# Antibody Fv substitutions against a cyanobacterial DUF5678 protein

The target was a DUF5678 domain-containing protein from Cyanophyceae, possibly a single domain of it. Its binding site spanned helices, a short strand and adjoining loops.

Target sequence: MSMSEISVEELAGILEKDNQWLADHYDDLIQKYPGKTVAIENGEVVAVGNDYGDVYRPFLKEKRLVMPLVVEVPHPDDRHDGVLLSFR

Starting Fv: VH: EVQLVESGGGLVQPGGSLRLSCAASGFTFSLFDMHWVRQAPGKGLEWVASIELVLGRTSYADSVKGRFTISADTSKNTAYLQMNSLRAEDTAVYYCAREHPQGRPIPPDDPDDNGIYWGQGTLVTVSS VL: DIQMTQSPSSLSASVGDRVTITCRASQSVFSKLAWYQQKPGKAPKLLIYSASFLQSGVPSRFSGSRSGTDFTLTISSLQPEDFATYYCQQSNVYPYTFGQGTKVEIK

The two are predicted to dock like this:
Amino acid sequence: MSMSEISVEELAGILEKDNQWLADHYDDLIQKYPGKTVAIENGEVVAVGNDYGDVYRPFLKEKRLVMPLVVEVPHPDDRHDGVLLSFR
Amino acid sequence: EVQLVESGGGLVQPGGSLRLSCAASGFTFSLFDMHWVRQAPGKGLEWVASIELVLGRTSYADSVKGRFTISADTSKNTAYLQMNSLRAEDTAVYYCAREHPQGRPIPPDDPDDNGIYWGQGTLVTVSS
Amino acid sequence: DIQMTQSPSSLSASVGDRVTITCRASQSVFSKLAWYQQKPGKAPKLLIYSASFLQSGVPSRFSGSRSGTDFTLTISSLQPEDFATYYCQQSNVYPYTFGQGTKVEIK
Repeated sequence: MSMSEISVEELAGILEKDNQWLADHYDDLIQKYPGKTVAIENGEVVAVGNDYGDVYRPFLKEKRLVMPLVVEVPHPDDRHDGVLLSFR
Repeated sequence: EVQLVESGGGLVQPGGSLRLSCAASGFTFSLFDMHWVRQAPGKGLEWVASIELVLGRTSYADSVKGRFTISADTSKNTAYLQMNSLRAEDTAVYYCAREHPQGRPIPPDDPDDNGIYWGQGTLVTVSS
Repeated sequence: DIQMTQSPSSLSASVGDRVTITCRASQSVFSKLAWYQQKPGKAPKLLIYSASFLQSGVPSRFSGSRSGTDFTLTISSLQPEDFATYYCQQSNVYPYTFGQGTKVEIK
């Protein structure tokens, strides 16, 4: 079970990798999972659902040190570039 | 137990300066986002500034850009709002708030605690 | 900036009534919307996060829902302690923005 605190440096590294992965795969997610919520871990979609909470809560019960990245995927018609994380 | 305690509010003349403090306890301060939100008397809520402690990003409302600076001292578990060139319209109760980082892979201490936690506020009055 | 338009600005209701408050975002905020309750002289209290999830310790008579950019807070059976001002807030992009508030008053 997850037991320890994560350092600021470790979390920043995870966030940077997640941001880059998402930028590289966003169009593919929109094509494959339009309007869905997905969980991503180690570069793989590990869960799909209709709603953020339905996807996220099962992972909370696993008491992980690090949660998967959970993303709400827009429909192609409602695409919103740059929405997932703000820089600056 | 999560606690946020604001201090440093008071009466100041237009053009003056104040520094607000937000002392935090009960959570790992350096892994969270901190916000300042204000409420003028009888008015609604207005976001003022944020600092994302993990990524080091700061953001400001247009109404305060160039006059206010948000910062934090992680060794003291304290966030700050330096307010310069104060105006009458800055008169408000200033709340600090903690937010679990968005899109972040950190489990919360409480599985249901995913929102913003607020302090009780400190009053800033800018008056001649 | 994303405008959050709350309606109504105020309402009067009796204990036991079903109360519905609506918040519309000017563009998509996904599910990144919270509902707060505020009583005079107090800090806002989180009720609902991620559009539809009840915060720990909040009574189950409160619920939230989303349809596109339209968000609804519902109180299924109004209680005396629920007379307050309610705010929605989006956290999708900076600047974070709040609705103008809805004051719920006793009839």

All structures and binding outcomes were computed, not measured. Binder residues carry a VH or VL prefix and are numbered sequentially along each chain; unprefixed residues belong to the target. Each variant was made from the running best and compared with it, and its substitutions were carried forward only where stated.

## CDR-H2 and the light-chain aromatics

The variant combining VH V54→M, VL F30→N and VL F53→S ranked lower than the starting design. Originally, VH V54 lay against helical L11, A12 and L15, VL F30 against E72, P74 and V83, and VL F53 against G53 and R57. The variant could not be placed reliably, so a cost from replacing aromatic rings with small polar groups was only an inference.

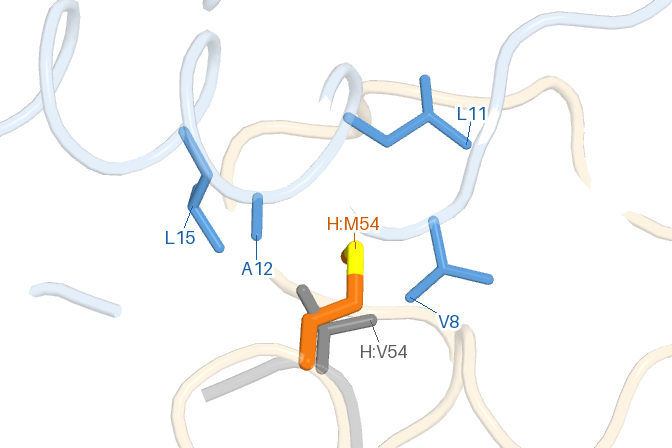
VH V54→M beside V8, L11, A12 and L15, with the old side chain gray, the new one orange and target residues blue. The close-ups each come from a single predicted structure, whose polar contacts are dashed; only those that persist from model to model count as bonds in the text.

VL Q27→K with VL F53→W left predicted binding essentially unchanged. Tryptophan covered G53 and R57 as phenylalanine had, while VL position 27 remained peripheral, grazing D81 instead of H80.

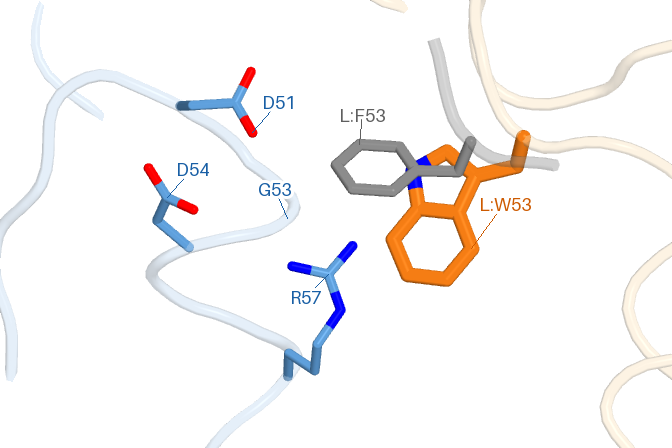
VL F53→W near G53 and R57.

Together, VH T28→Q, VL F30→W and VL N92→R were predicted to strengthen binding and were carried forward. In a shifted pose, the larger CDR-L1 ring spanned strand residues V71 and E72 along with L84 and F87, and VH P101 reached L11. This packing may have outweighed the loss of hydrogen bonding between VL S31 and E72. VH Q28 and VL R92 made only glancing contacts, although no substitution was tested alone.

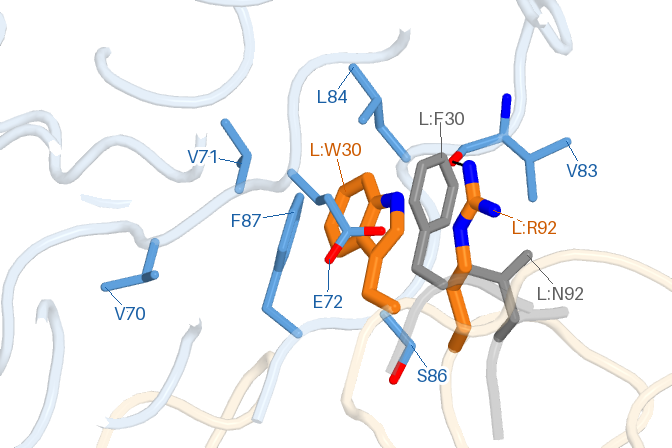
VL F30→W and VL N92→R with V71, E72, L84, S86 and F87.

## CDR-H3 and the flanking loops

A variant carrying VH E99→Q, VH Q102→F, VH P107→L and VL W30→L ranked worse. Neutralizing VH E99 removed its salt bridge with R88, and VH F102 could not reproduce the glutamine's hydrogen bond to N19. VL L30 retained only E72 from the tryptophan's patch. Both polar and packing losses plausibly contributed.

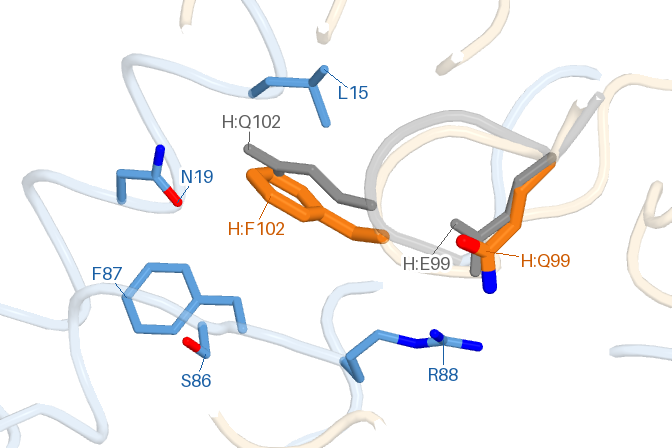
VH Q102→F and VH E99→Q with L15, N19, F87 and R88.

With VH V54→D and VH P101→Y, the Fv was predicted to bind much more weakly. Valine had rested on L11 and A12, whereas aspartate hardly engaged this nonpolar helix face, where a charge is probably costly. VH Y101 gained a hydrogen bond to the M67 backbone, but the pose moved and VH P105 lost its own backbone bond there.

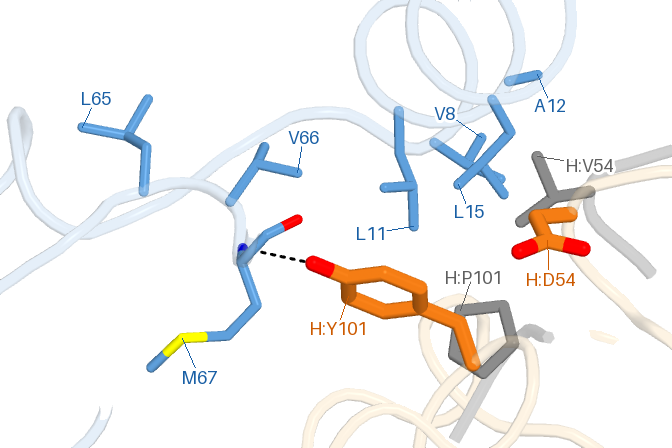
VH V54→D and VH P101→Y with L11, A12, L15 and M67.

The reversions VL W30→F and VL R92→N lowered the ranking. Phenylalanine returned to E72, P74 and V83, giving up V71, L84 and F87, and renewed hydrogen bonding between VL S31 and E72 did not compensate. Because VH Q28 remained, the result supported a contribution from the light-chain pair without separating its members.

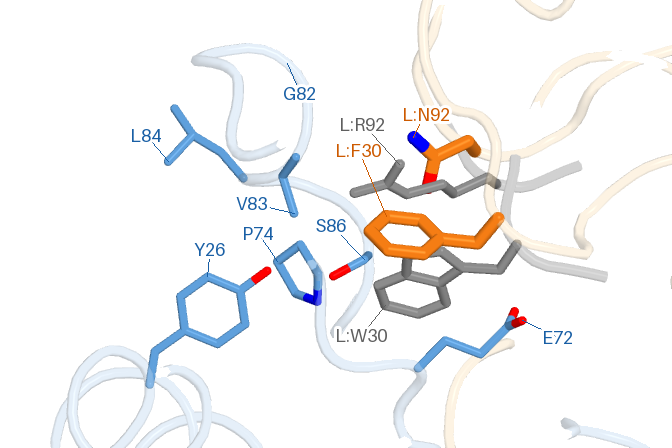
VL W30→F and VL R92→N with E72, P74, V83 and S86.

Pairing VH G103→V with VL S28→A was predicted to weaken binding greatly. The valine added packing against L15, F87 and R88, while the alanine lost only a marginal contact with E72. Elsewhere, VH L31 and VH P101 lost their packing with L11, as did VL W30 with V71. Glycine may have permitted a CDR-H3 shape that a branched residue disturbed.

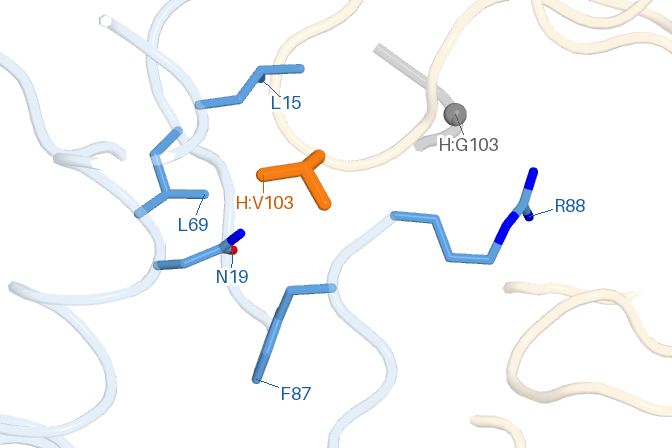
VH G103→V near L15, F87 and R88, with the old binder overlaid on the new pose.

The combination of VH Q28→N, VH Q102→H, VH P107→L and VL W30→L ranked lower. VH N28 gained a hydrogen bond to E5, but VH H102 lacked the one to N19, and VL L30 again covered less than tryptophan. VH R104 and VH P105 also lost their bonds to the M67 backbone, suggesting a less securely anchored CDR-H3.

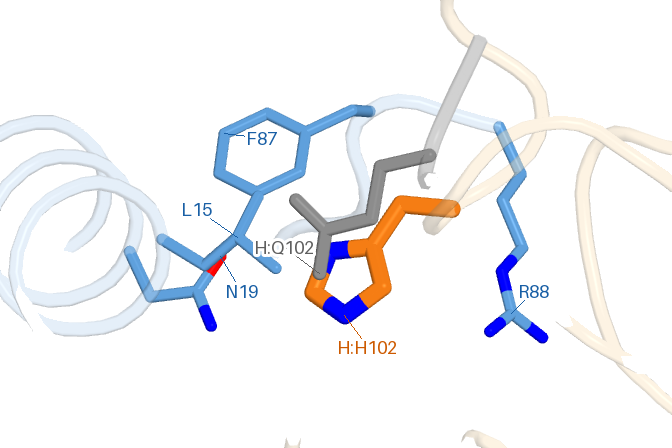
VH Q102→H with L15, N19, F87 and R88.

VH R104→Q, VH P107→E and VL F53→V gave a variant predicted to bind more weakly. The arginine had combined a salt bridge to D18, a hydrogen bond to the M67 backbone and packing with L15 and L69. In the altered pose, the shorter, neutral glutamine lay against Y56 instead. VH E107 lost the proline's contact with L65, and VL V53 no longer reached the helix from Y52 to L60. Any of these losses could have mattered.

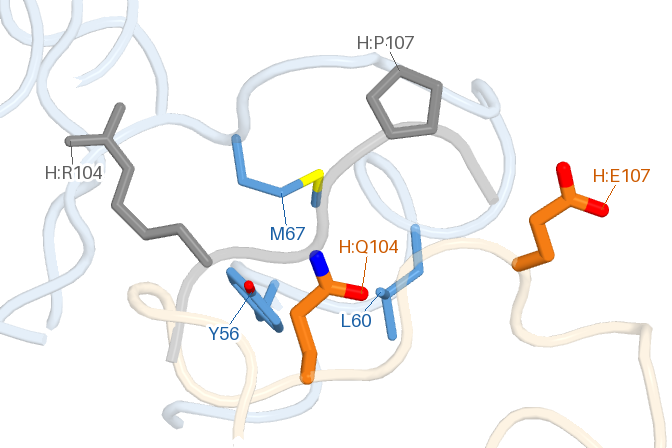
VH R104→Q and VH P107→E with Y56, L60 and M67, the old binder superimposed on the new pose.

## Heavy-chain loops and the target's N-terminal region

Introducing VH L31→Y, VH Q102→F, VH R104→Q and VL R92→N produced a far worse ranking. The CDR-H1 tyrosine formed hydrogen bonds to the backbone of M3 and I6. However, the pose changed, and the substituted CDR-H3 residues gave up their polar links to D18, N19 and M67, a plausible source of the decline.

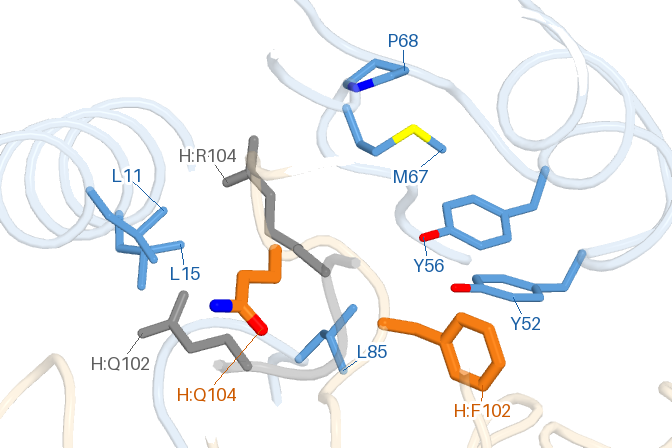
VH R104→Q and VH Q102→F with L11, L15, Y52, Y56 and M67.

The variant with VH L31→Y and VH P107→L was predicted to bind more tightly and became the running best. Where leucine had touched V8 and L11, VH Y31 lay along M3, I6, S7 and V8 and hydrogen-bonded to the M3 and I6 backbone. Tyrosine's ring and hydroxyl may suit such an accessible stretch of chain. VH L107 contacted M1 and S2 in place of L65. Both substitutions had appeared in lower-ranking variants, suggesting that their companions drove those results.

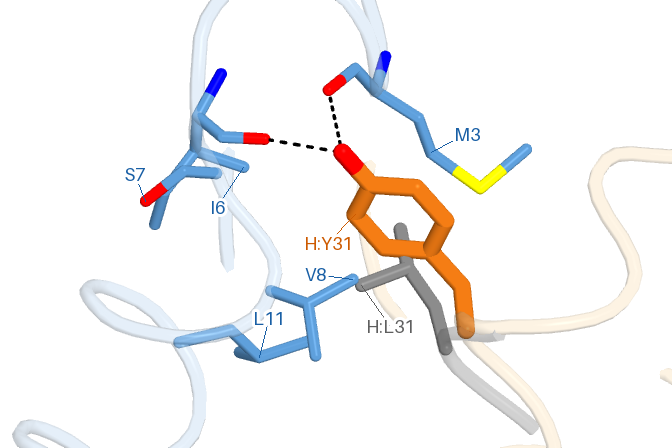
VH L31→Y with M3, I6, S7, V8 and L11.

VH Y31→N, VH R104→M and VL S31→H together ranked far lower. The replaced residues had engaged the N-terminal backbone, D18 and M67, and Y52, respectively. No reliable binding geometry emerged to explain the drop, although methionine cannot form arginine's salt bridge and asparagine offers much less surface than tyrosine.

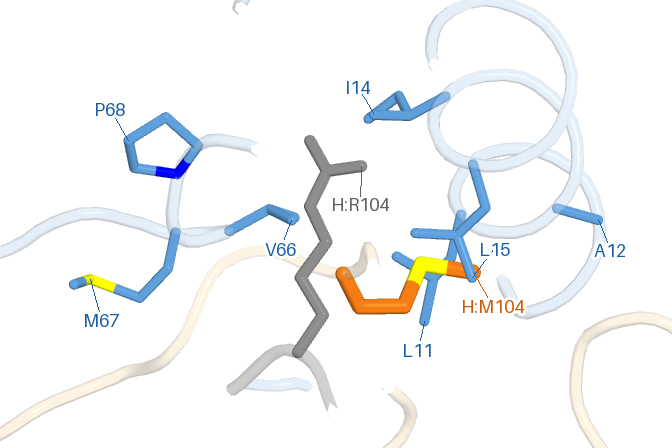
VH R104→M near L15, M67 and P68, with the variant overlaid on the earlier design's pose.

## Around the Y52 helix, E16 and R88

Combining VH E52→T, VH P108→Q, VH N114→L and VL S50→D raised the ranking, and all four entered the running best. VH Q108 exchanged proline's contact with M67 for packing against E5 and a hydrogen bond to the I6 backbone. VH L114 reached hydrophobic L60, where asparagine had made no lasting contact, and VL D50 added a hydrogen bond to Y52. VH T52 only brushed R88. VH L107 settled against R64 and M67, while VH Y31 and VH F32 lost M3. The gain could not be assigned to one substitution.

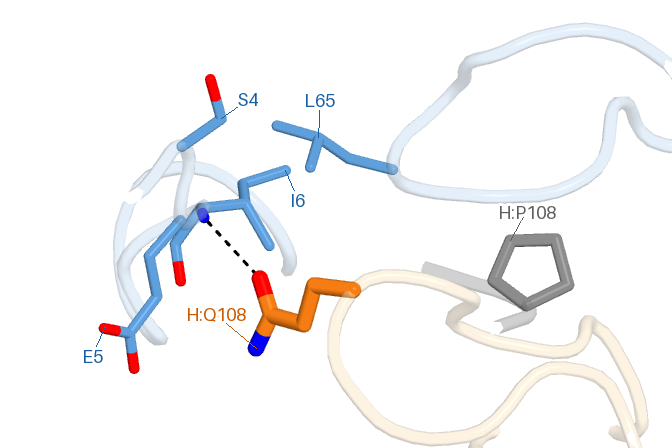
VH P108→Q with S4, E5, I6 and L65, the old binder superimposed on the new pose.

A variant bearing VH L55→G, VL S28→A, VL D50→Y and VL Y96→H was predicted to bind far more weakly. Glycine removed the leucine's packing with A12 and E16, and VL H96 lost both packing and hydrogen bonding with R88. VL Y50 lay against Y52 and Y56 but lacked the aspartate's hydrogen bond, while VL A28 again lost a faint E72 contact. The penalty may therefore have been spread across the interface.

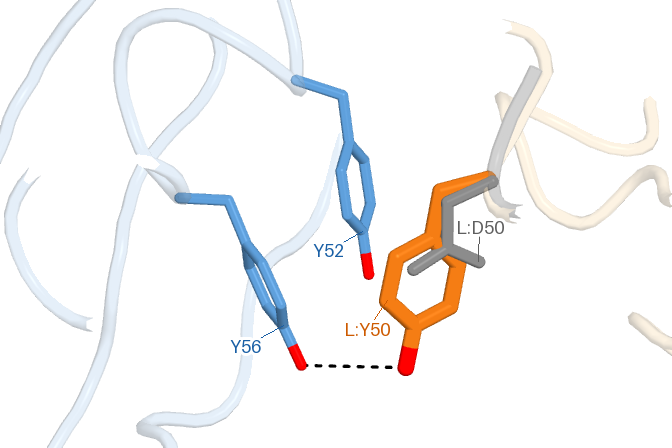
VL D50→Y beside Y52 and Y56.

With VH R57→K and VL V29→I, the ranking stayed about level. Both basic residues only skirted R88, and neither aliphatic residue steadily contacted the target, consistent with tolerance of conservative changes there. A new hydrogen bond from VL R92 to the V83 backbone brought no evident benefit.

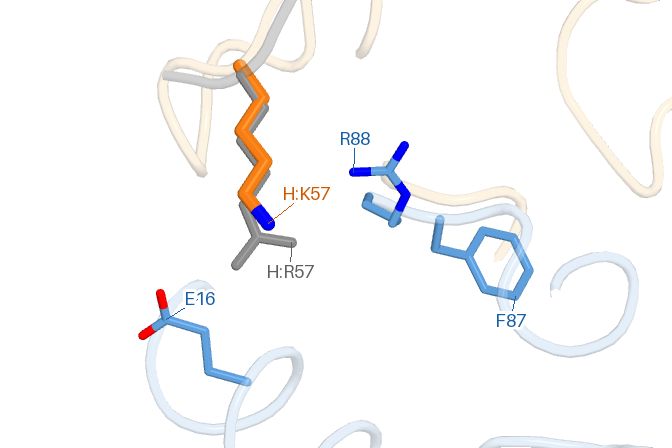
VH R57→K with E16, F87 and R88.

## The interface as a whole

The best design carried VH T28→Q, VH L31→Y, VH E52→T, VH P107→L, VH P108→Q, VH N114→L, VL F30→W, VL S50→D and VL N92→R. It ranked far better than the start, and its interface was predicted with confidence.

Best design: VH: EVQLVESGGGLVQPGGSLRLSCAASGFQFSYFDMHWVRQAPGKGLEWVASITLVLGRTSYADSVKGRFTISADTSKNTAYLQMNSLRAEDTAVYYCAREHPQGRPILQDDPDDLGIYWGQGTLVTVSS VL: DIQMTQSPSSLSASVGDRVTITCRASQSVWSKLAWYQQKPGKAPKLLIYDASFLQSGVPSRFSGSRSGTDFTLTISSLQPEDFATYYCQQSRVYPYTFGQGTKVEIK

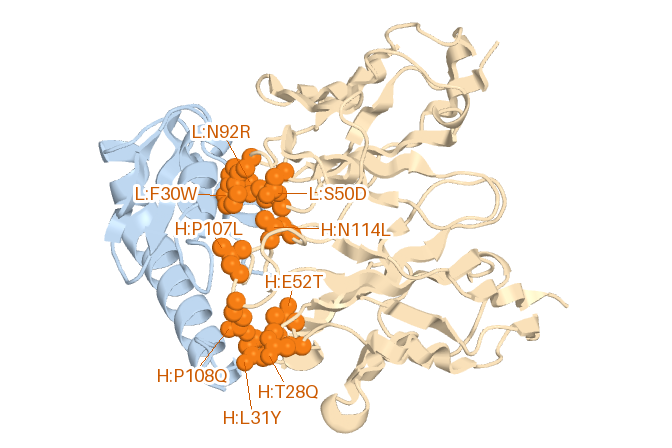
The whole final complex, with the target pale blue, the binder pale orange and side chains differing from the start as orange spheres.

The predictions favored a CDR-H3 anchored by polar contacts: cationic VH R104 at D18, acidic VH E99 at R88, the VH Q102 amide at N19, and backbone bonds from VH P105 and VH L107 to M67 and L65. Around it, they favored aliphatic VH V54 and VH L55 on the helix bearing A12, and leucines at VH 107 and VH 114 near L60. Aromatics suited VL 30 on the strand, VL 53 on the Y52 helix and VL 96 at R88. Hydrogen-bonding residues completed the interface, with VH Y31 and VH Q108 at the I6 backbone and VL D50 at Y52.

Because substitutions came in groups, these individual preferences remained inferences. The predictions disfavored variants that placed a charge at VH 54, replaced VH G103 with valine, stripped CDR-H3 of its polar anchors or shrank the contacting aromatics, even when new contacts formed elsewhere.